Scientist: How does a small helical binder grip a site that mixes exposed hydrophobic side chains with acidic and polar ones? It has to cover the greasy parts without leaving the polar groups short of partners. Here that site is on a head-tail adaptor protein from a Chloroflexota bacterium.

The target sequence is MADFAVNAGELRTLITFQQPTIVKDPGGAQKETYANVPTNPTVRAKWVNDHGDESVTSDAGKSIQRATVTIRHRSDVLETWQVLKGGEAWKILSVDPVQGRNRWVVLRVERVKGTV

The starting binder, of 69 residues, is SEEEKKRIKERYTRRIREAAKKSESIEEMQKALNKIYRELKKENPDVARQMTVLFPEIHNEFVARMRAQ

Predicted complex (target, then binder):
Amino acid sequence: MADFAVNAGELRTLITFQQPTIVKDPGGAQKETYANVPTNPTVRAKWVNDHGDESVTSDAGKSIQRATVTIRHRSDVLETWQVLKGGEAWKILSVDPVQGRNRWVVLRVERVKGTV
Amino acid sequence: SEEEKKRIKERYTRRIREAAKKSESIEEMQKALNKIYRELKKENPDVARQMTVLFPEIHNEFVARMRAQ
């Protein structure tokens, strides 16, 4: 079996981690929004689209894009966060730390576009 | 039902707080929260969406407590 290995030169994609937060309007109403996470929100990553640049259609007729994202080790990534890439938000499906000499974290991410 | 969603919220809030009491490192807390969130999404996606803000709040409190030690 091949060892899991990522070359630093493969970390070519800039991504930003964001966490959900509550913001109050001046009128007192609360909104859920996303803000950059407080620690090192923007990192380089290896980004591989699971189907190249093609979308997969869900049962609800929505277009789904999925990708596998690899970053250097960090122990704070929550599946409630989202990932910005090129101004587009991707939700996190899983966070998988990879053990070994060079510790990595592999994320599986998804973006859903409506057909409206 | 709204009664079922309230019961689910109470159960998962308790699980999240228990994980914060049991965890001995930031990494252990991360793994526990991600497992709990994954299970919650599977059980009731609407409740999971309603509770997404609680997860970073509890995680941040845990990190602050760990640093104060």
């Amino acid at each position: 079996m091949a060892d899991f290995a990522v070359n630093a030169g493969e970390l070519r994609t800039l991504i930003t981690f964001q966490q959900p937060t509550i913001v109050k309007d001046p009128g007192g109403a609360q909104k859920e929004t996303y803000a950059n996470v407080p620690t090192n929100p923007t990192v380089r990553a290896k980004w591989v689209n699971d189907h190249g640049d093609e979308s997969v259609t869900s049962d609800a007729g929505k277009s789904i894009q999925r990708a596998t994202v690899t970053i250097r080790h960090r122990s704070d990534v929550l599946e409630t966060w989202q990932v910005l890439k090129g101004g587009e938000a991707w939700k996190i499906l899983s966070v998988d730390p990879v053990q070994g000499r060079n510790r990595w974290v592999v994320l599986r991410v998804e973006r859903v576009k409506g057909t409206v | 039902s709204e009664e079922e969603k309230k019961r689910i919220k109470e159960r998962y809030t308790r699980r999240i707080r228990e994980a914060a009491k049991k965890s001995e490192s930031i990494e252990e807390m991360q793994k526990a929260l991600n497992k709990i969130y994954r299970e919650l999404k599977k059980e009731n996606p609407d409740v999971a969406r309603q509770m997404t803000v609680l997860f970073p709040e509890i995680h941040n409190e845990f990190v602050a407590r760990m640093r104060a030690q």

Colleague: Nothing here has been made or tested, and all structures and outcomes are predictions. The binder's second helix lies along the target loop from Ser75 to Thr80, while its third reaches both that loop and the strand residues around Pro20. Each design is compared with the working design, the best so far.

Scientist: What does Leu33Val do to the binder?

Colleague: Leu33 rests against target Leu78. With valine, the design ranks far worse and has no reliable bound structure. The shorter, branched side chain may fail to reach its hydrophobic partner.

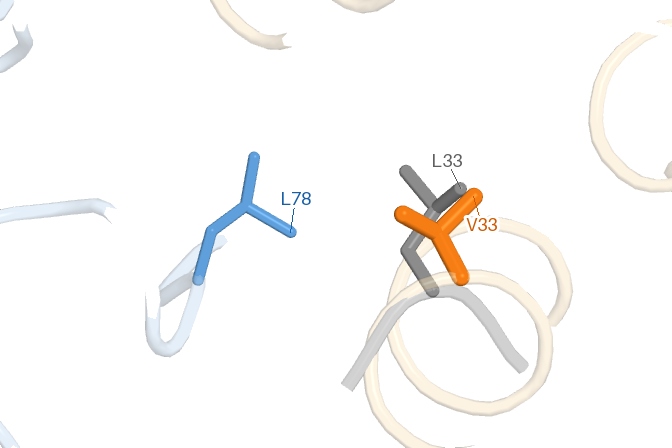
Leu33Val beside target Leu78, with the old side chain gray, the new one orange and target residues blue. Only one of the repeated predictions is pictured each time, with dashes for its possible hydrogen bonds; only those that persist from model to model count as bonds in the text.

Scientist: And Arg38Glu + Lys41Arg?

Colleague: Arg38 forms a salt bridge with target Glu79, and Lys41 only grazes target Leu93. The pair is expected to reduce affinity sharply, leaving the binding mode uncertain. Two facing acids would plausibly repel, though the substitutions aren't separated.

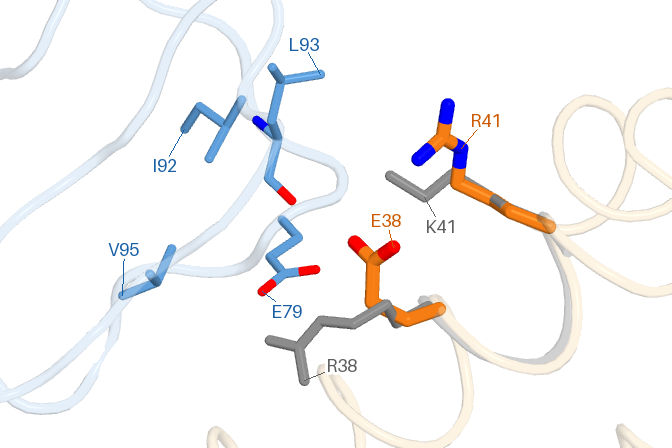
Arg38Glu + Lys41Arg overlaid on the earlier pose, with target Glu79, Ile92, Leu93 and Val95.

Scientist: What about Phe55Ser, in the third helix?

Colleague: Phe55 lies against target Thr80. Serine is far inferior by the score, and the binder finds no dependable placement. Removing the ring probably leaves a gap that a small polar group cannot fill.

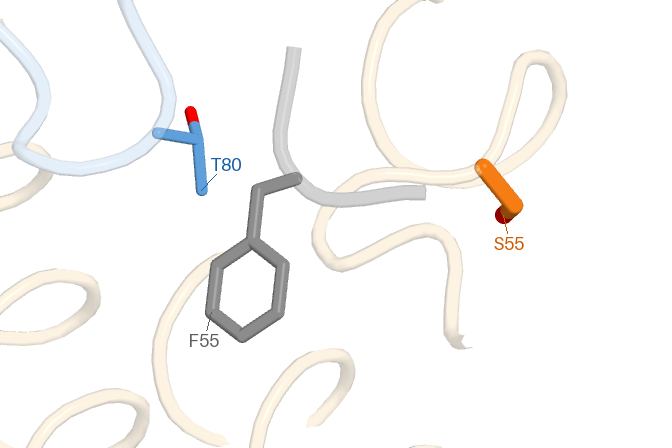
Phe55Ser overlaid on the earlier pose, near target Thr80.

Scientist: How does Lys31Asn + Phe55Leu fare?

Colleague: Lys31 has no lasting target contact, while Phe55 covers target Thr80. This ranks far worse too, without a convincing complex. Hydrophobicity alone may not replace the ring's size and shape, but asparagine could also weaken the helix.

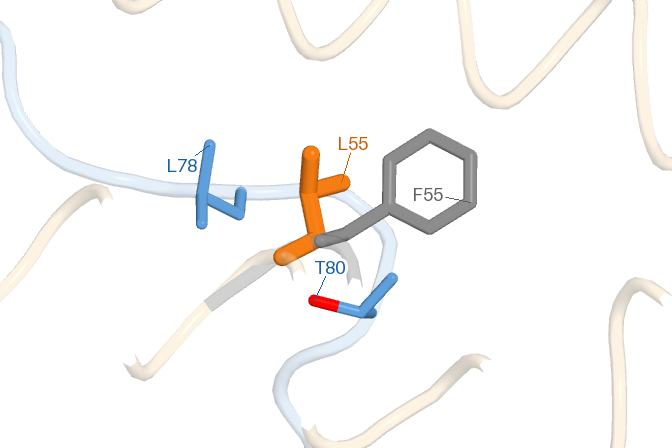
Phe55Leu near target Leu78 and Thr80.

Scientist: What happens with Leu33Ile + Tyr37Lys?

Colleague: Leu33 meets target Leu78, and Tyr37 lies across target Glu79 and Thr80. Predicted affinity drops steeply, and no trustworthy pose emerges. Isoleucine branches near the backbone, as valine does, and lysine lacks tyrosine's flat face. Either could spoil the fit.

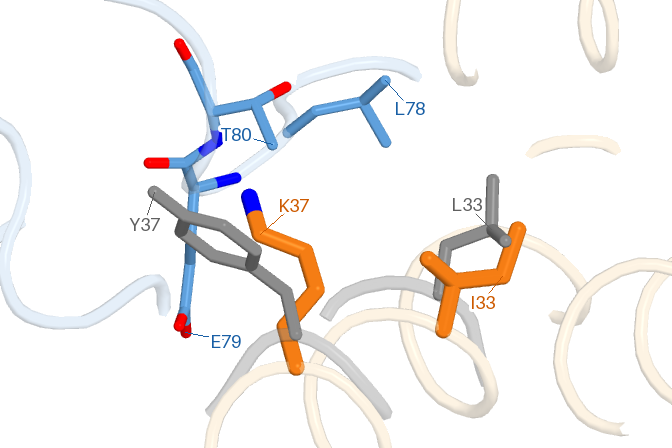
Leu33Ile + Tyr37Lys overlaid on the earlier pose, with target Leu78, Glu79 and Thr80.

Scientist: And Glu27Ser + Gln30Leu?

Colleague: Both original residues touch target Ser75, and Gln30 hydrogen-bonds to the backbone of target Val77. The design ranks worse. Ser27 loses contact, while Leu30 spreads along target Ser75 through Leu78 without that bond. Binder Pro56 gains target Leu78, but binder Val53 leaves target Glu32. Wider packing at position 30 apparently doesn't offset the losses.

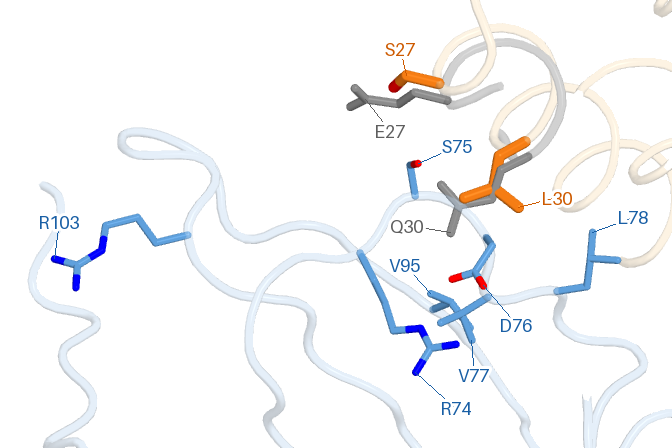
Glu27Ser + Gln30Leu near target Arg74 through Leu78, Val95 and Arg103.

Scientist: What does Thr52Lys do?

Colleague: Thr52 only brushes target Pro20, Glu32 and Thr80. Lysine is expected to enhance affinity, so it enters the working design. It settles against Pro20 and Thr80 and hydrogen-bonds to target Tyr34. Its long hydrocarbon stem probably fills space that threonine cannot reach.

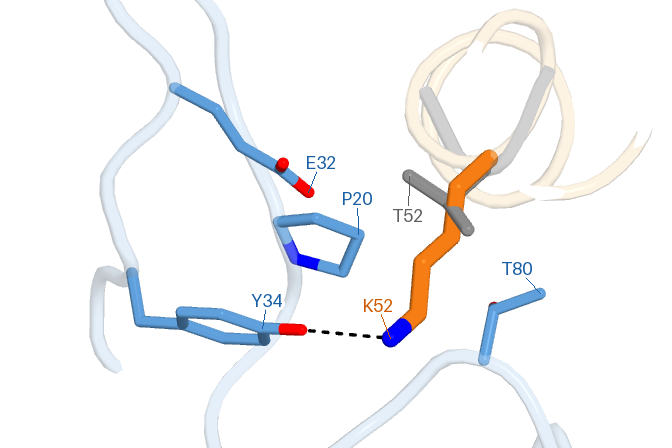
Thr52Lys among target Pro20, Glu32, Tyr34 and Thr80.

Scientist: What comes of Leu33Glu?

Colleague: Leu33 still sits against target Leu78. Glutamate ranks far worse, with no well-defined complex. Burying a charge against a hydrocarbon is likely costly.

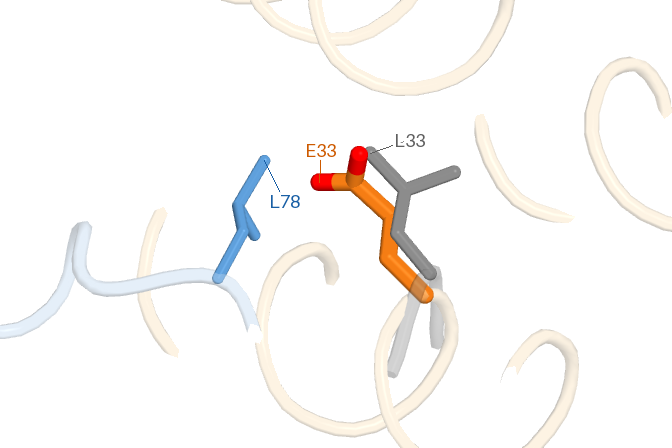
Leu33Glu beside target Leu78.

Scientist: And Lys21Arg, in the first helix?

Colleague: Lys21 makes no persistent target contact. The design ranks about the same and isn't adopted. Arginine also stays clear of the target, so exchanging these positive charges seems to matter little.

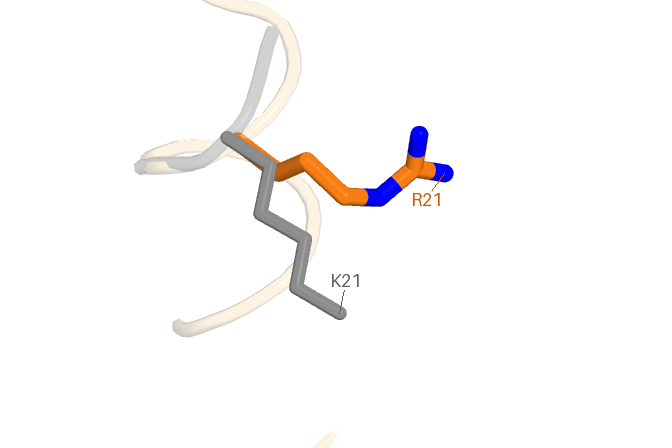
Lys21Arg, with no target residue close enough to draw.

Scientist: How about Gln30Ala + Asn60Ala?

Colleague: Gln30 touches target Ser75 and bonds to the backbone of target Val77, while Asn60 hydrogen-bonds to target Gln19. The pair is superior by the score, and both join the working design. Ala30 nestles against target Asp76, and Ala60 has no regular partner. Alanine favors helices, which may outweigh the lost bonds, but neither substitution can be credited alone.

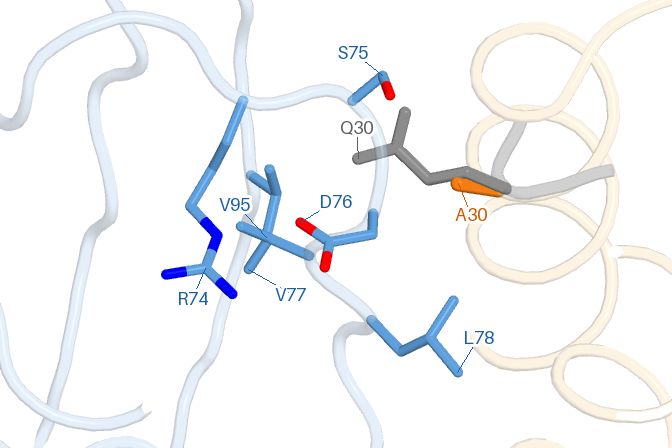
Gln30Ala near target Arg74 through Leu78 and Val95.

Scientist: What follows from Ala30Val + Leu33Pro?

Colleague: Ala30 contacts target Asp76, and Leu33 contacts target Leu78. This is expected to reduce affinity greatly, and the binder's position becomes uncertain. Proline probably disrupts the helix as well as removing the leucine, which obscures valine's effect.

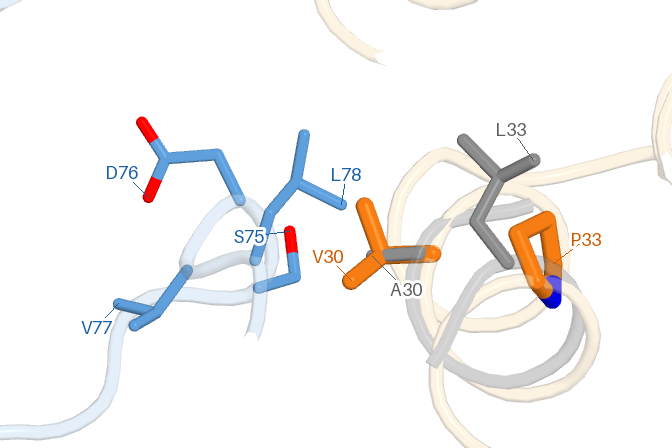
Ala30Val + Leu33Pro beside target Ser75, Asp76, Val77 and Leu78.

Scientist: And Ala30Phe + Val53Asn?

Colleague: Ala30 meets target Asp76, and Val53 covers target Pro20, Thr21 and Ile22. The result is far inferior by the score. Phe30 reaches target Asp76 through Leu78 and Trp81, but Asn53 keeps only Ile22. Binder Lys41 gains a salt bridge to target Glu79, while binder His59 loses Asp76 and Leu78. The ring may crowd out the histidine, and asparagine may suit the largely hydrophobic strand patch poorly.

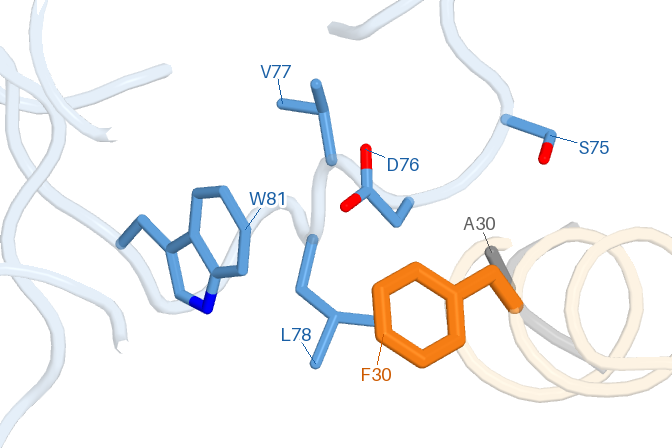
Ala30Phe near target Ser75 through Leu78 and Trp81.

Scientist: What does Tyr37Leu do?

Colleague: Tyr37 spans target Glu79 and Thr80. Leucine ranks far worse and retains only Glu79. Binder Ile26 picks up target Asp76, but Leu33 loses target Leu78, Lys52 loses its bond to target Tyr34, and Glu27 loses a salt bridge to target Arg103. The ring seems to help seat both helices.

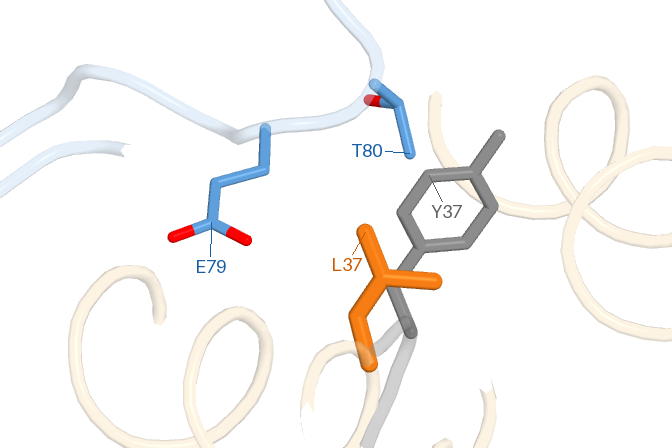
Tyr37Leu beside target Glu79 and Thr80.

Scientist: How does Leu33Arg + Lys52Glu turn out?

Colleague: Leu33 touches target Leu78. Lys52 lies on target Pro20 and Thr80, bonds to target Tyr34 and here also pairs with target Glu32. A large reduction in affinity is expected, with no credible bound arrangement. Charge beside Leu78, repulsion from Glu32, or both could be responsible.

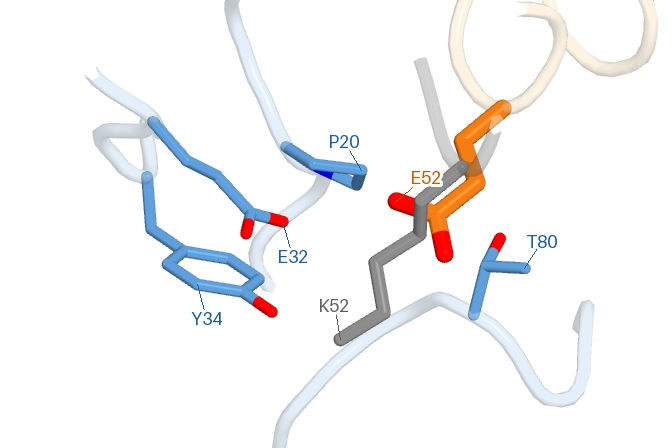
Lys52Glu among target Pro20, Glu32, Tyr34 and Thr80.

Scientist: What about Pro56Thr?

Colleague: Pro56 leans on target Gln19 and Pro20. Threonine ranks better and is carried forward. It keeps Gln19 and hydrogen-bonds to the backbone of Pro20. Binder Ile26 gains target Asp76 as binder His59 loses it, and binder Val53 reaches target Glu32. Unlike proline, threonine can donate a hydrogen bond, which probably helps against this strand.

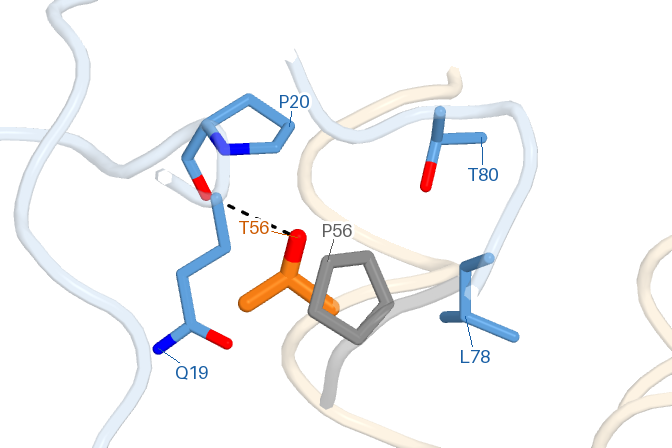
Pro56Thr near target Gln19, Pro20, Leu78 and Thr80.

Scientist: And Glu27Asp + Ala30Gly?

Colleague: Glu27 touches target Ser75 and pairs with target Arg103, while Ala30 rests on target Asp76. By the score, this is far inferior. Asp27 keeps Ser75 but not the salt bridge, and Gly30 merely skims target Leu78. Binder His59 regains Asp76, but Thr56 loses its bond to the target backbone and Val53 loses target Glu32. Shorter reach and a floppier helix may both contribute.

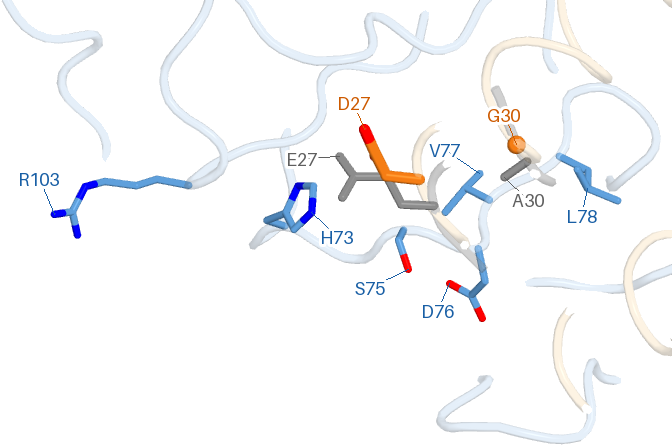
Glu27Asp + Ala30Gly near target His73, Ser75 through Leu78 and Arg103.

Scientist: What is the effect of Asn34Ile + His59Leu?

Colleague: Binder Asn34 hydrogen-bonds to the backbone of target Val77 and Glu79 and lies against Leu78 and Glu79. His59 also touches Leu78. The pair is expected to reduce affinity markedly. Ile34 touches target Val95 instead, while Leu59 keeps Leu78. Binder Lys52 gains a salt bridge to target Glu32, but Ile26, Val53 and Thr56 all lose interactions. Leaving the loop's backbone unpartnered is a likely cause, although Leu59 may share the blame.

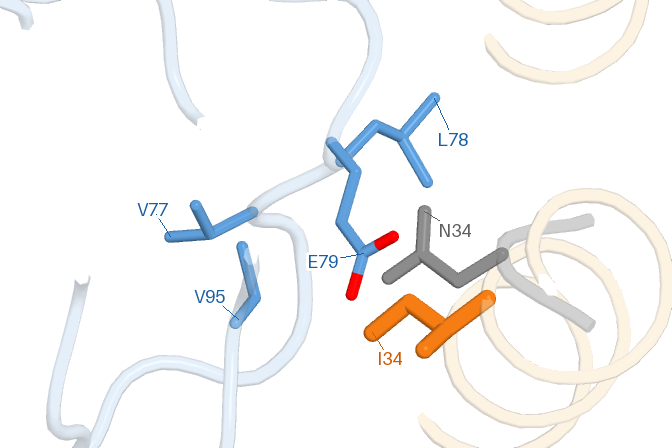
Asn34Ile near target Val77, Leu78, Glu79 and Val95.

Scientist: How does Gln50Glu + Glu61Pro compare?

Colleague: Neither original residue holds a target contact. The design ranks better and becomes the working design. Glu50 just grazes target Glu32, and Pro61 stays off the target. Elsewhere, binder Ile26 gains target Ser75, and binder His59 settles against target Asp76 and bonds to its backbone. The new residues' own contacts don't explain the gain, though the third helix may shift favorably.

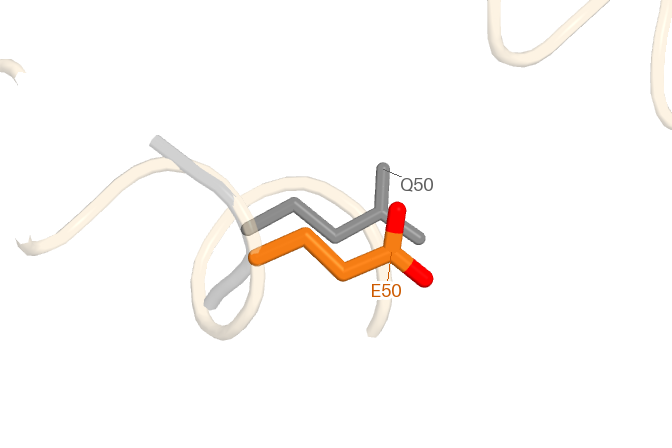
Gln50Glu, with no target residue close enough to draw.

Scientist: And Glu18Arg + Lys52Met?

Colleague: Glu18 has no stable target contact, while Lys52 touches target Pro20 and Thr80 and bonds to target Tyr34. Predicted affinity is about unchanged, so the working design stays. Arg18 remains off the target, and Met52 keeps the packing without the hydrogen bond. That suggests length matters more than charge at position 52.

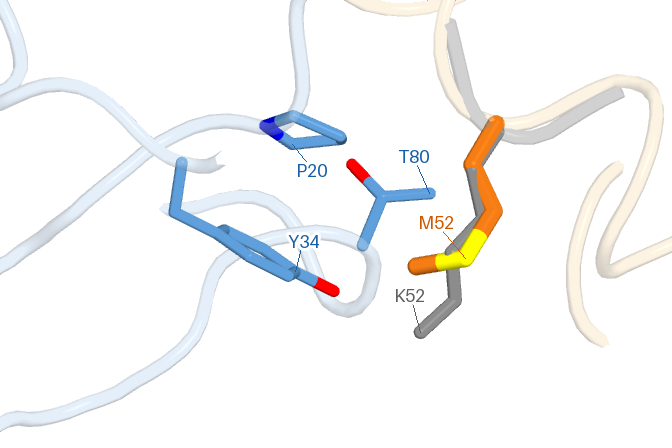
Lys52Met near target Pro20, Tyr34 and Thr80.

Scientist: Which design is best overall?

Colleague: The one carrying Gln30Ala + Gln50Glu + Thr52Lys + Pro56Thr + Asn60Ala + Glu61Pro. It ranks far better than the start, and its interface is predicted with confidence.

Its sequence is SEEEKKRIKERYTRRIREAAKKSESIEEMAKALNKIYRELKKENPDVAREMKVLFTEIHAPFVARMRAQ

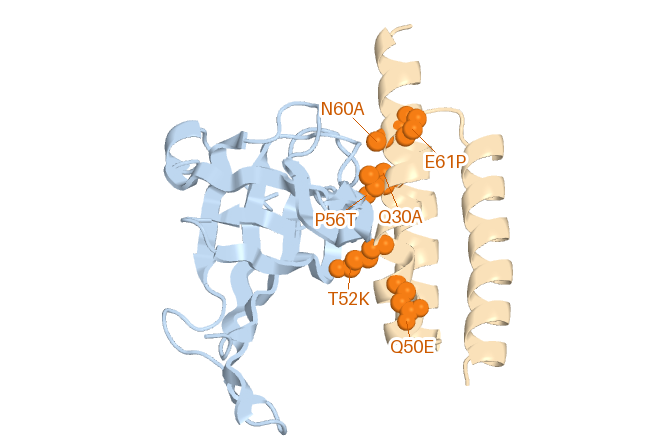
The final complex, with the target pale blue, the binder pale orange and side chains that differ from the start as orange spheres.

Scientist: So what does this target want from a binder?

Colleague: The predictions favor close-fitting side chains around the target's Leu78 to Thr80. That means leucine at binder position 33 against Leu78, and aromatic rings at 37 and 55 against Thr80. On the target's strands, they favor a long side chain at 52 over Pro20 and a hydrogen-bond donor such as threonine at 56 for its backbone.

Evidence from paired substitutions is less certain. It supports alanine at binder position 30, valine at 53 and polar partners for the loop: Asn34 and His59 for its backbone, Arg38 for target Glu79, and Glu27 beside target Ser75.

The predictions argue against shortening Leu33 or putting a charge there, removing either aromatic ring, and probably placing acids directly opposite target Glu79 or Glu32. Extra hydrophobic bulk is no dependable gain when it comes at the cost of backbone hydrogen bonds or neighboring contacts.